# Design review: a minibinder against a gammaproteobacterial DNA binding stress protein

The site on this DNA binding stress protein from Gammaproteobacteria posed a problem of mixed chemistry. Its helices presented tryptophan, methionine and leucine among glutamates and lysines, with partly polar loops alongside. A binder had to cover nonpolar surface without stranding the neighboring charges away from water.

Target sequence: MSDVVKKLSIIMADTYALYLKTQNYHWHVTGPQFKALHELFEMQYLQLAEAADQVAERLRIMGHKAPATFKEFEQLKKIKDGDSSLDANQMVIELAKDHDTLVKDLNQAMTLAQENNDEGTANLLSNRIEEHEKSRWMLNASRAK

Starting minibinder, 75 residues: SALYERRALIKLLIILYAYLGRPEYKREAIRLWREAGDALSALEIAQEAYREARSAGFLTPDAERNIARFSEAVS

Co-folded model of the target and the binder:
Amino acid sequence: MSDVVKKLSIIMADTYALYLKTQNYHWHVTGPQFKALHELFEMQYLQLAEAADQVAERLRIMGHKAPATFKEFEQLKKIKDGDSSLDANQMVIELAKDHDTLVKDLNQAMTLAQENNDEGTANLLSNRIEEHEKSRWMLNASRAK
Amino acid sequence: SALYERRALIKLLIILYAYLGRPEYKREAIRLWREAGDALSALEIAQEAYREARSAGFLTPDAERNIARFSEAVS
């Protein structure tokens, strides 16, 4: 299995893990920012569901199976499960950090794709990086800095 | 600290309005701003969001138009 395919498989697992974690926090967020965060988290987990499909389909285009079971995701993911007891600020901080984790892995995969002249994978990775950075920015905007 | 929390909420609502275009975000941001009286400037908050989005490359034509519409409403 090539190094780029290994990275995409980890990215798939973490994208799906972040999708569930963001949905967890959409269900459980409370406090004065409830309405805004409830809707921000919904927008973001819907984007992550589409992102998981795009990563999985890229793996299929490259001739590889995508990880697609909870057991596979648990074995591959770096992102920790959500904790529904956190307050809203803690939820936001965790999600922003998790987007950073994905940006780091996506940049590593980008380097590998570029070394292989794999423009299709590089284009996917570029779009994913931008979306994660924008999601992090929106999350950070909800914090009193 | 309560003022910083209100400012952050107003900023998030402006961003949601910019990117989703739903008028309820604009109305709620204005309501919270008016409740703060002279303690906050909704225009300064909108300009901050605009500069951040522009600097990072996140600004779309729709988001730019909606931030301008918000800024006009609070001017």

All structures and effects on binding were computed, and none was tested experimentally. Each candidate was built on and compared with the baseline, the best design up to that point. Residues belong to the binder unless identified as the target's.

## I15->V/E52->I

I15->V/E52->I, within the binding region, was predicted to strongly disfavor binding. I15 had rested against target W137 and M138, while E52 had both touched and hydrogen-bonded to that tryptophan. Valine shortened one side chain and isoleucine removed the other's hydrogen-bond acceptor, so either could have loosened the fit. No reliable complex was obtained, and the starting design remained the baseline.

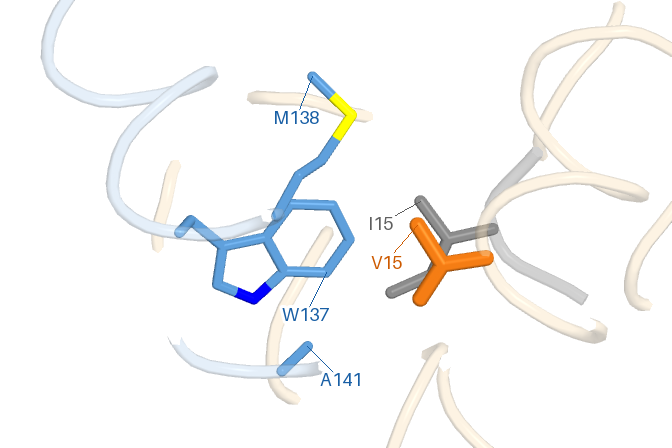
I15->V beside target W137, M138 and A141, with the old side chain gray, the new one orange and target residues blue. Only one of the repeated predictions is pictured each time, with dashes for its possible hydrogen bonds; the description keeps to bonds found in a majority of the models.

## L9->H

Variant L9->H behaved as a greatly improved binder in the prediction and became the baseline. Both leucine and histidine lay against target Q33, and elsewhere Y19 gained a contact with target K134. A polar imidazole plausibly suited the glutamine's amide better than a hydrocarbon did, although no hydrogen bond between them appeared.

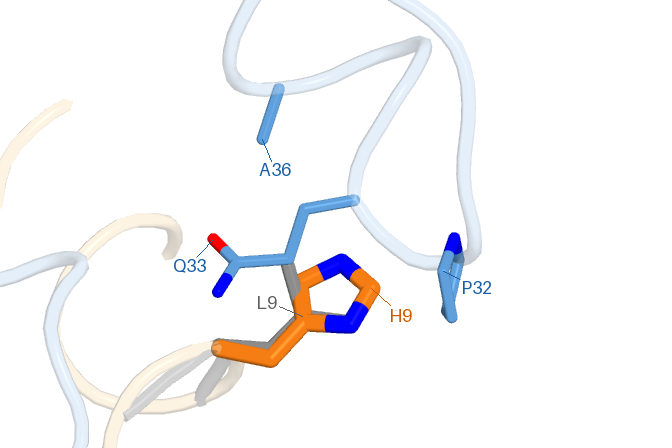
L9->H near target P32, Q33 and A36.

## A8->M/L20->V

Next to the baseline, the A8->M/L20->V variant was predicted to bind far worse. A8 had fitted against target R143, whereas methionine only grazed that residue and its surroundings. Valine barely reached target M43, which L20 had contacted. H9 gained a hydrogen bond to the backbone of target P32, but E52 lost its hold on target W137. Extra bulk at position 8 may have shifted the binder, though the mutations were not tested separately.

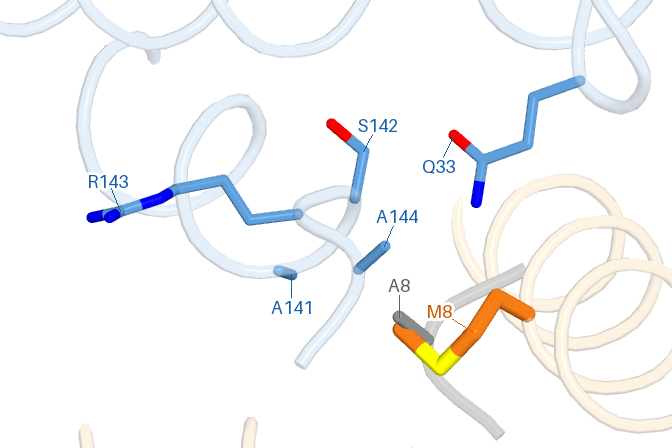
A8->M among target Q33, A141, S142, R143 and A144.

## Y4->E/L20->T

For Y4->E/L20->T, the computed verdict was better binding. Glutamate, like the tyrosine before it, only brushed target A144 and K145, but its negative charge may have complemented the lysine. Threonine preserved the contact with target M43, which L16 now reached as well. Neither mutation could be credited alone, and both entered the baseline alongside H9.

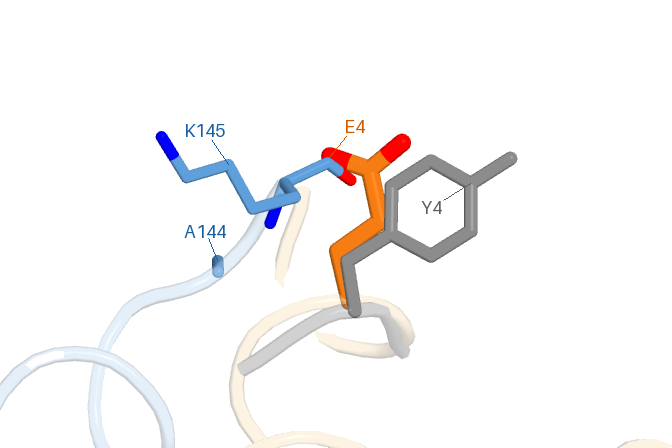
Y4->E near target A144 and K145.

## E5->Q

E5->Q, at the edge of the binding region, strongly disfavored binding in the model. E5 had lightly touched target Q33 and A144, while glutamine settled against target P32. A8 exchanged target S142 and R143 for A144, and T20 lost target M43. Removing a negative charge near the target's basic C-terminal segment may have altered how the first helix sat, despite the glutamate's sparse direct contacts.

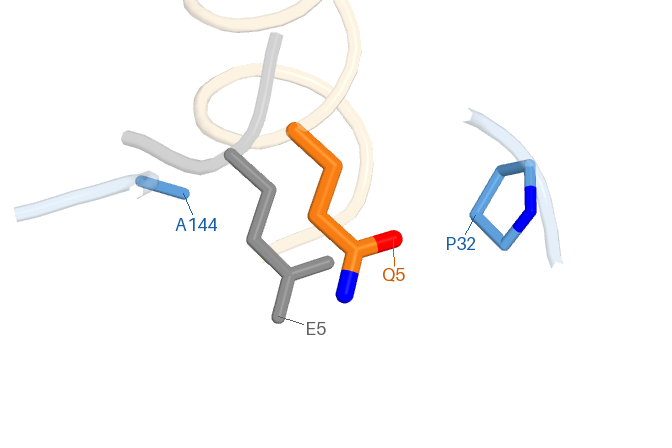
E5->Q with target P32 and A144.

## H9->T/I15->V

Variant H9->T/I15->V was modeled as a severely compromised binder. H9 had met target Q33, and I15 had covered target W137 and M138. Both replacements were smaller and could have left gaps at separate points along the first helix. With no dependable placement of the binder, that explanation remained an inference.

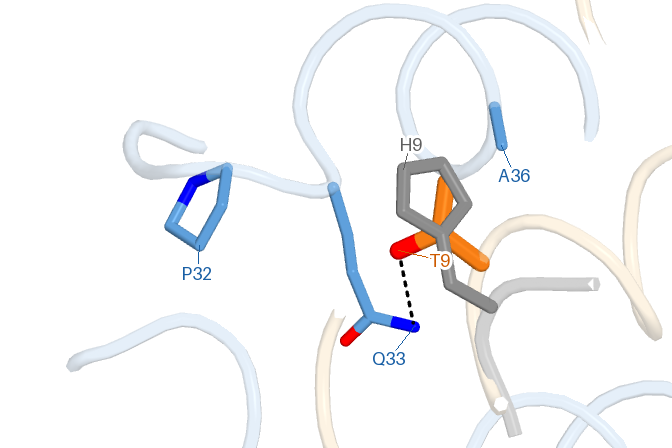
H9->T beside target P32, Q33 and A36.

## L12->V/E52->D

Compared with the baseline, L12->V/E52->D was expected to bind far worse. L12 had occupied a largely nonpolar patch formed by target A36, L37, L40 and S142, and E52 had hydrogen-bonded to target W137. Each mutation preserved chemical character but removed a carbon, suggesting that reach mattered at one or both positions. The complex was too uncertain to assign new contacts.

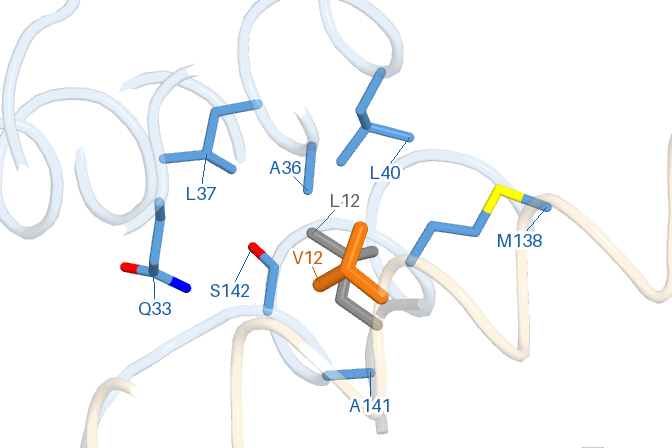
L12->V among target A36, L37, L40, M138 and S142.

## L12->A

L12->A, in the middle of the binding region, was predicted to weigh heavily against binding. Alanine removed most of the side chain that had spanned target A36, L37, L40 and S142, and no credible bound arrangement emerged. Because alanine generally suits helices, lost hydrophobic packing seemed a likelier cause than a broken helix.

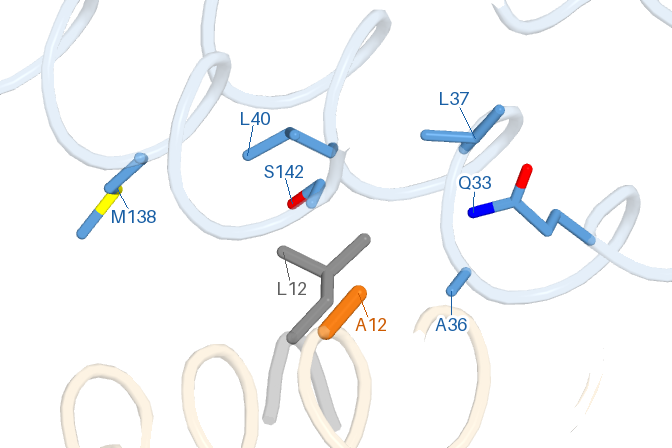
L12->A facing target A36, L37, L40, M138 and S142.

## H9->N/Y25->D

Variant H9->N/Y25->D behaved as a poorer binder in the model. Asparagine retained the contact with target Q33 and added a hydrogen bond to the backbone of target P32. Aspartate, however, replaced Y25's packing and hydrogen bond to target E39 with a nearby like charge. That repulsion was a plausible liability, even though R22 formed a salt bridge with the same glutamate. T20 also lost target M43.

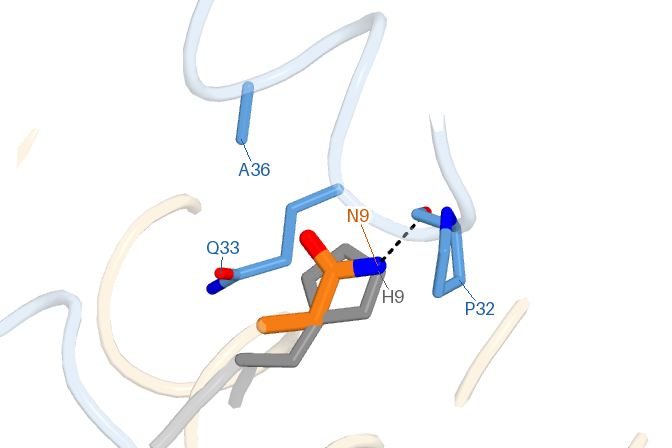
H9->N near target P32, Q33 and A36.

## A53->G

Set against the baseline, A53->G was predicted to bind about equally well. Alanine had leaned on target W137, which glycine scarcely touched. The methyl group apparently contributed little, perhaps because I15, Y19, E52 and F58 also surrounded that ring. The mutation was not carried forward.

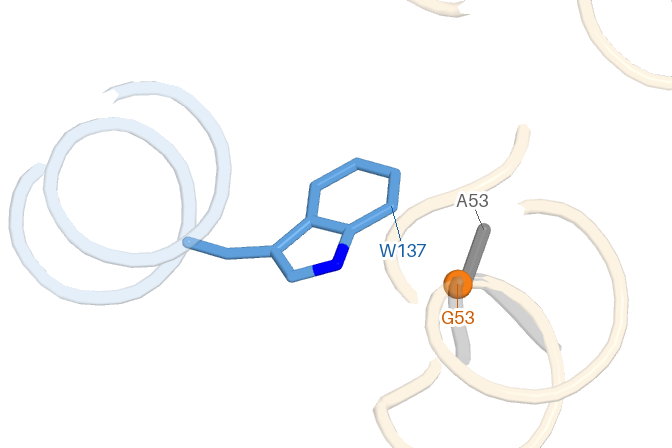
A53->G beside target W137.

## H9->L/S71->M

For H9->L/S71->M, the prediction came down to much weaker binding. Leucine still met target Q33, but A8 lost target R143, and both L16 and T20 lost target M43. Neither serine nor methionine at position 71 engaged the target consistently. The result agreed with the earlier preference for histidine over leucine, although an indirect effect of M71 could not be excluded.

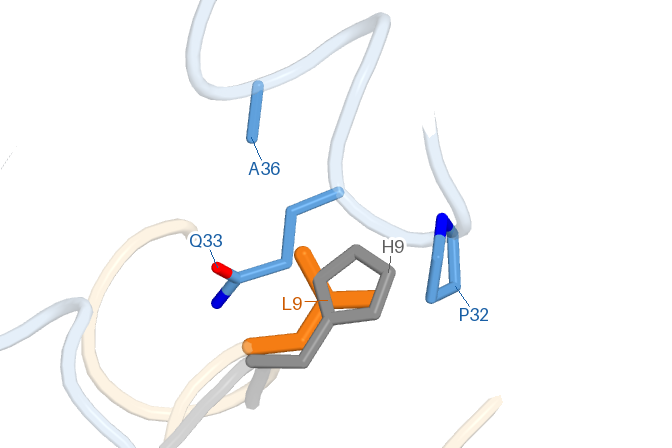
H9->L with target P32, Q33 and A36.

## I15->L/A53->W

Within the binding region, I15->L/A53->W was computed to be highly unfavorable. Both original residues had contacted target W137, with I15 also reaching target M138. Leucine moved a branch point, while tryptophan introduced a large ring where a methyl group had fitted. Crowding was a reasonable suspicion, but the binder could not be placed securely enough to confirm it.

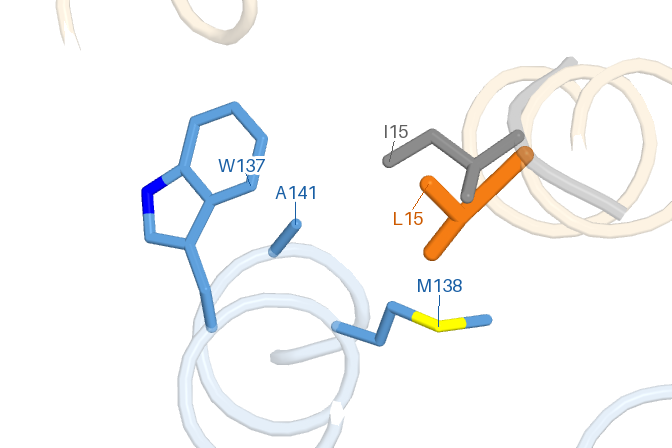
I15->L near target W137, M138 and A141.

## K11->G/I15->V

Variant K11->G/I15->V emerged from modeling as a much weaker binder. Glycine gave up K11's contact with target A141 and may have destabilized the helix. Valine still touched target W137 and M138 and added A141. E52 traded its hydrogen bond to target W137 for a salt bridge with target K145, while L16 lost target M43. Each candidate containing V15 had fared badly, but always with a second mutation present.

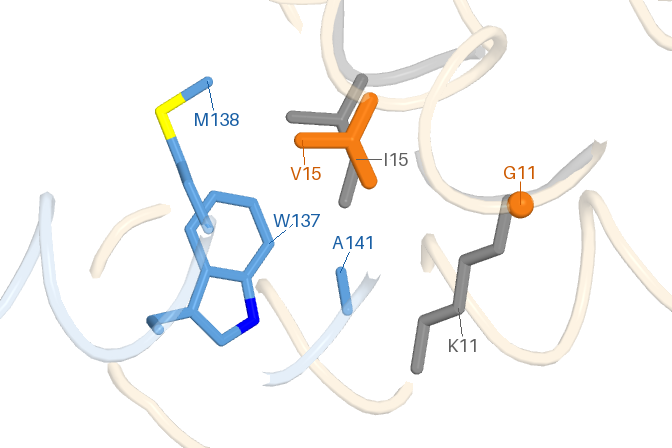
I15->V and K11->G beside target W137, M138 and A141.

## L16->V/F58->R

Relative to the baseline, L16->V/F58->R had far worse predicted binding. L16 had covered target A36, L40 and M43, while F58 had reached from a loop to target E130, E133, K134 and W137. Arginine might have paired with the glutamates, but no trustworthy complex formed. Loss of the phenyl ring, valine's shorter reach, or both could have been responsible.

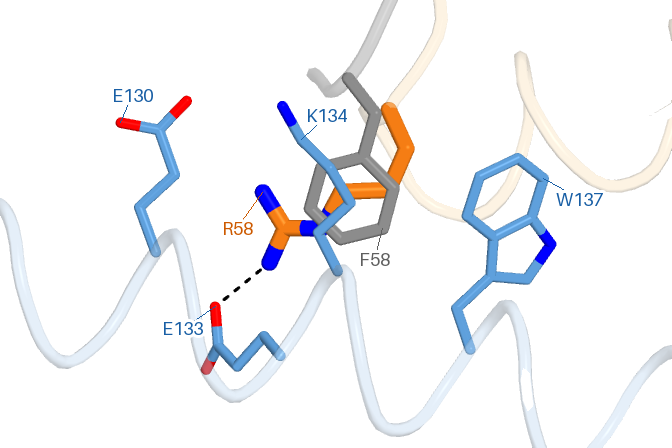
F58->R among target E130, E133, K134 and W137.

## I15->Y/F58->D

I15->Y/F58->D at the interface was expected to sharply disfavor binding. Tyrosine may have been too large for isoleucine's place against target W137 and M138. Aspartate removed F58's aromatic surface and risked repulsion from target E130 and E133. The binder's position was unresolved, so neither explanation could be checked against new contacts.

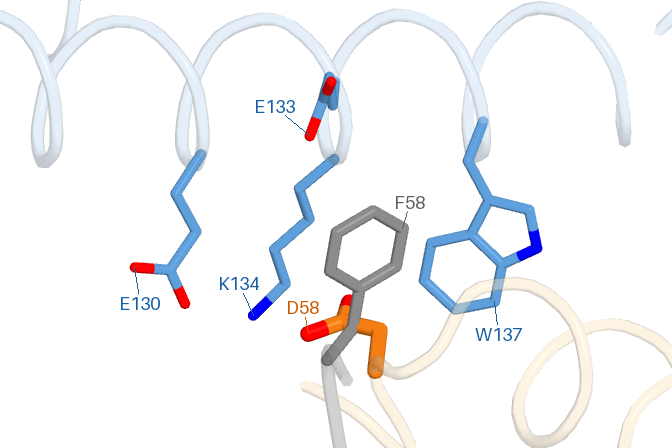
F58->D near target E130, E133, K134 and W137.

## Y19->F/A56->K

Variant Y19->F/A56->K behaved as an improved binder in the prediction, and both mutations were kept. Phenylalanine preserved tyrosine's contacts with target K134, W137 and M138, possibly avoiding the cost of partly burying a hydroxyl. A56 had made no lasting contact, whereas lysine lay against target W137. Its long, positively charged side chain could have suited the indole, but the two contributions were not separated.

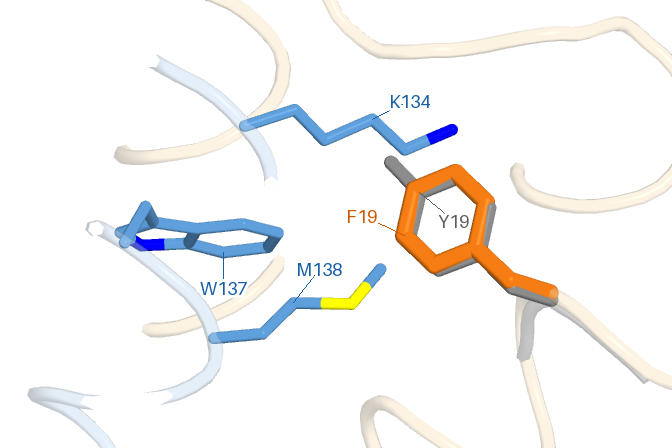
Y19->F against target K134, W137 and M138.

## Y4->E/L9->H/Y19->F/L20->T/A56->K

The best design combined these five mutations. It was predicted to bind far better than the start, with a confidently modeled interface.

Final sequence: SALEERRAHIKLLIILYAFTGRPEYKREAIRLWREAGDALSALEIAQEAYREARSKGFLTPDAERNIARFSEAVS

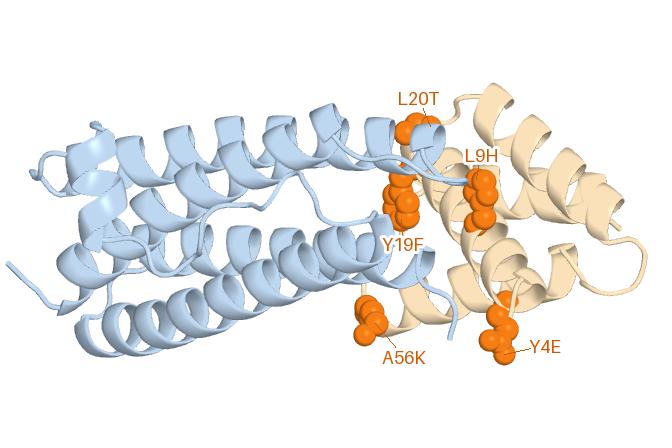
The final complex, with the target pale blue, the binder pale orange and side chains that differ from the start as orange spheres.

## What the predictions favored

The predictions favored two hydrophobic clusters. In one, L12 and L16 covered target A36, L37, L40 and M43, with T20 alongside, and the evidence for a full-sized side chain was clearest at position 12. In the other, I15, F19 and F58 supplied aliphatic and aromatic surface around target W137, joined by a hydrogen bond from E52 and packing from K56. The methyl group of A53 appeared dispensable.

Around these clusters, the preferred designs had histidine at position 9 against target Q33, glutamates at 4 and 5, a small alanine at 8, K11 against target A141, and Y25 hydrogen-bonded to target E39.

The clearest changes to avoid were truncating L12, replacing E5 with its neutral amide, and using leucine at position 9. Paired mutations also argued, less directly, against reshaping I15, shortening L16 or E52, adding bulk at 8 or 53, putting glycine at 11, replacing F58 with a charged residue, or placing an acid beside target E39.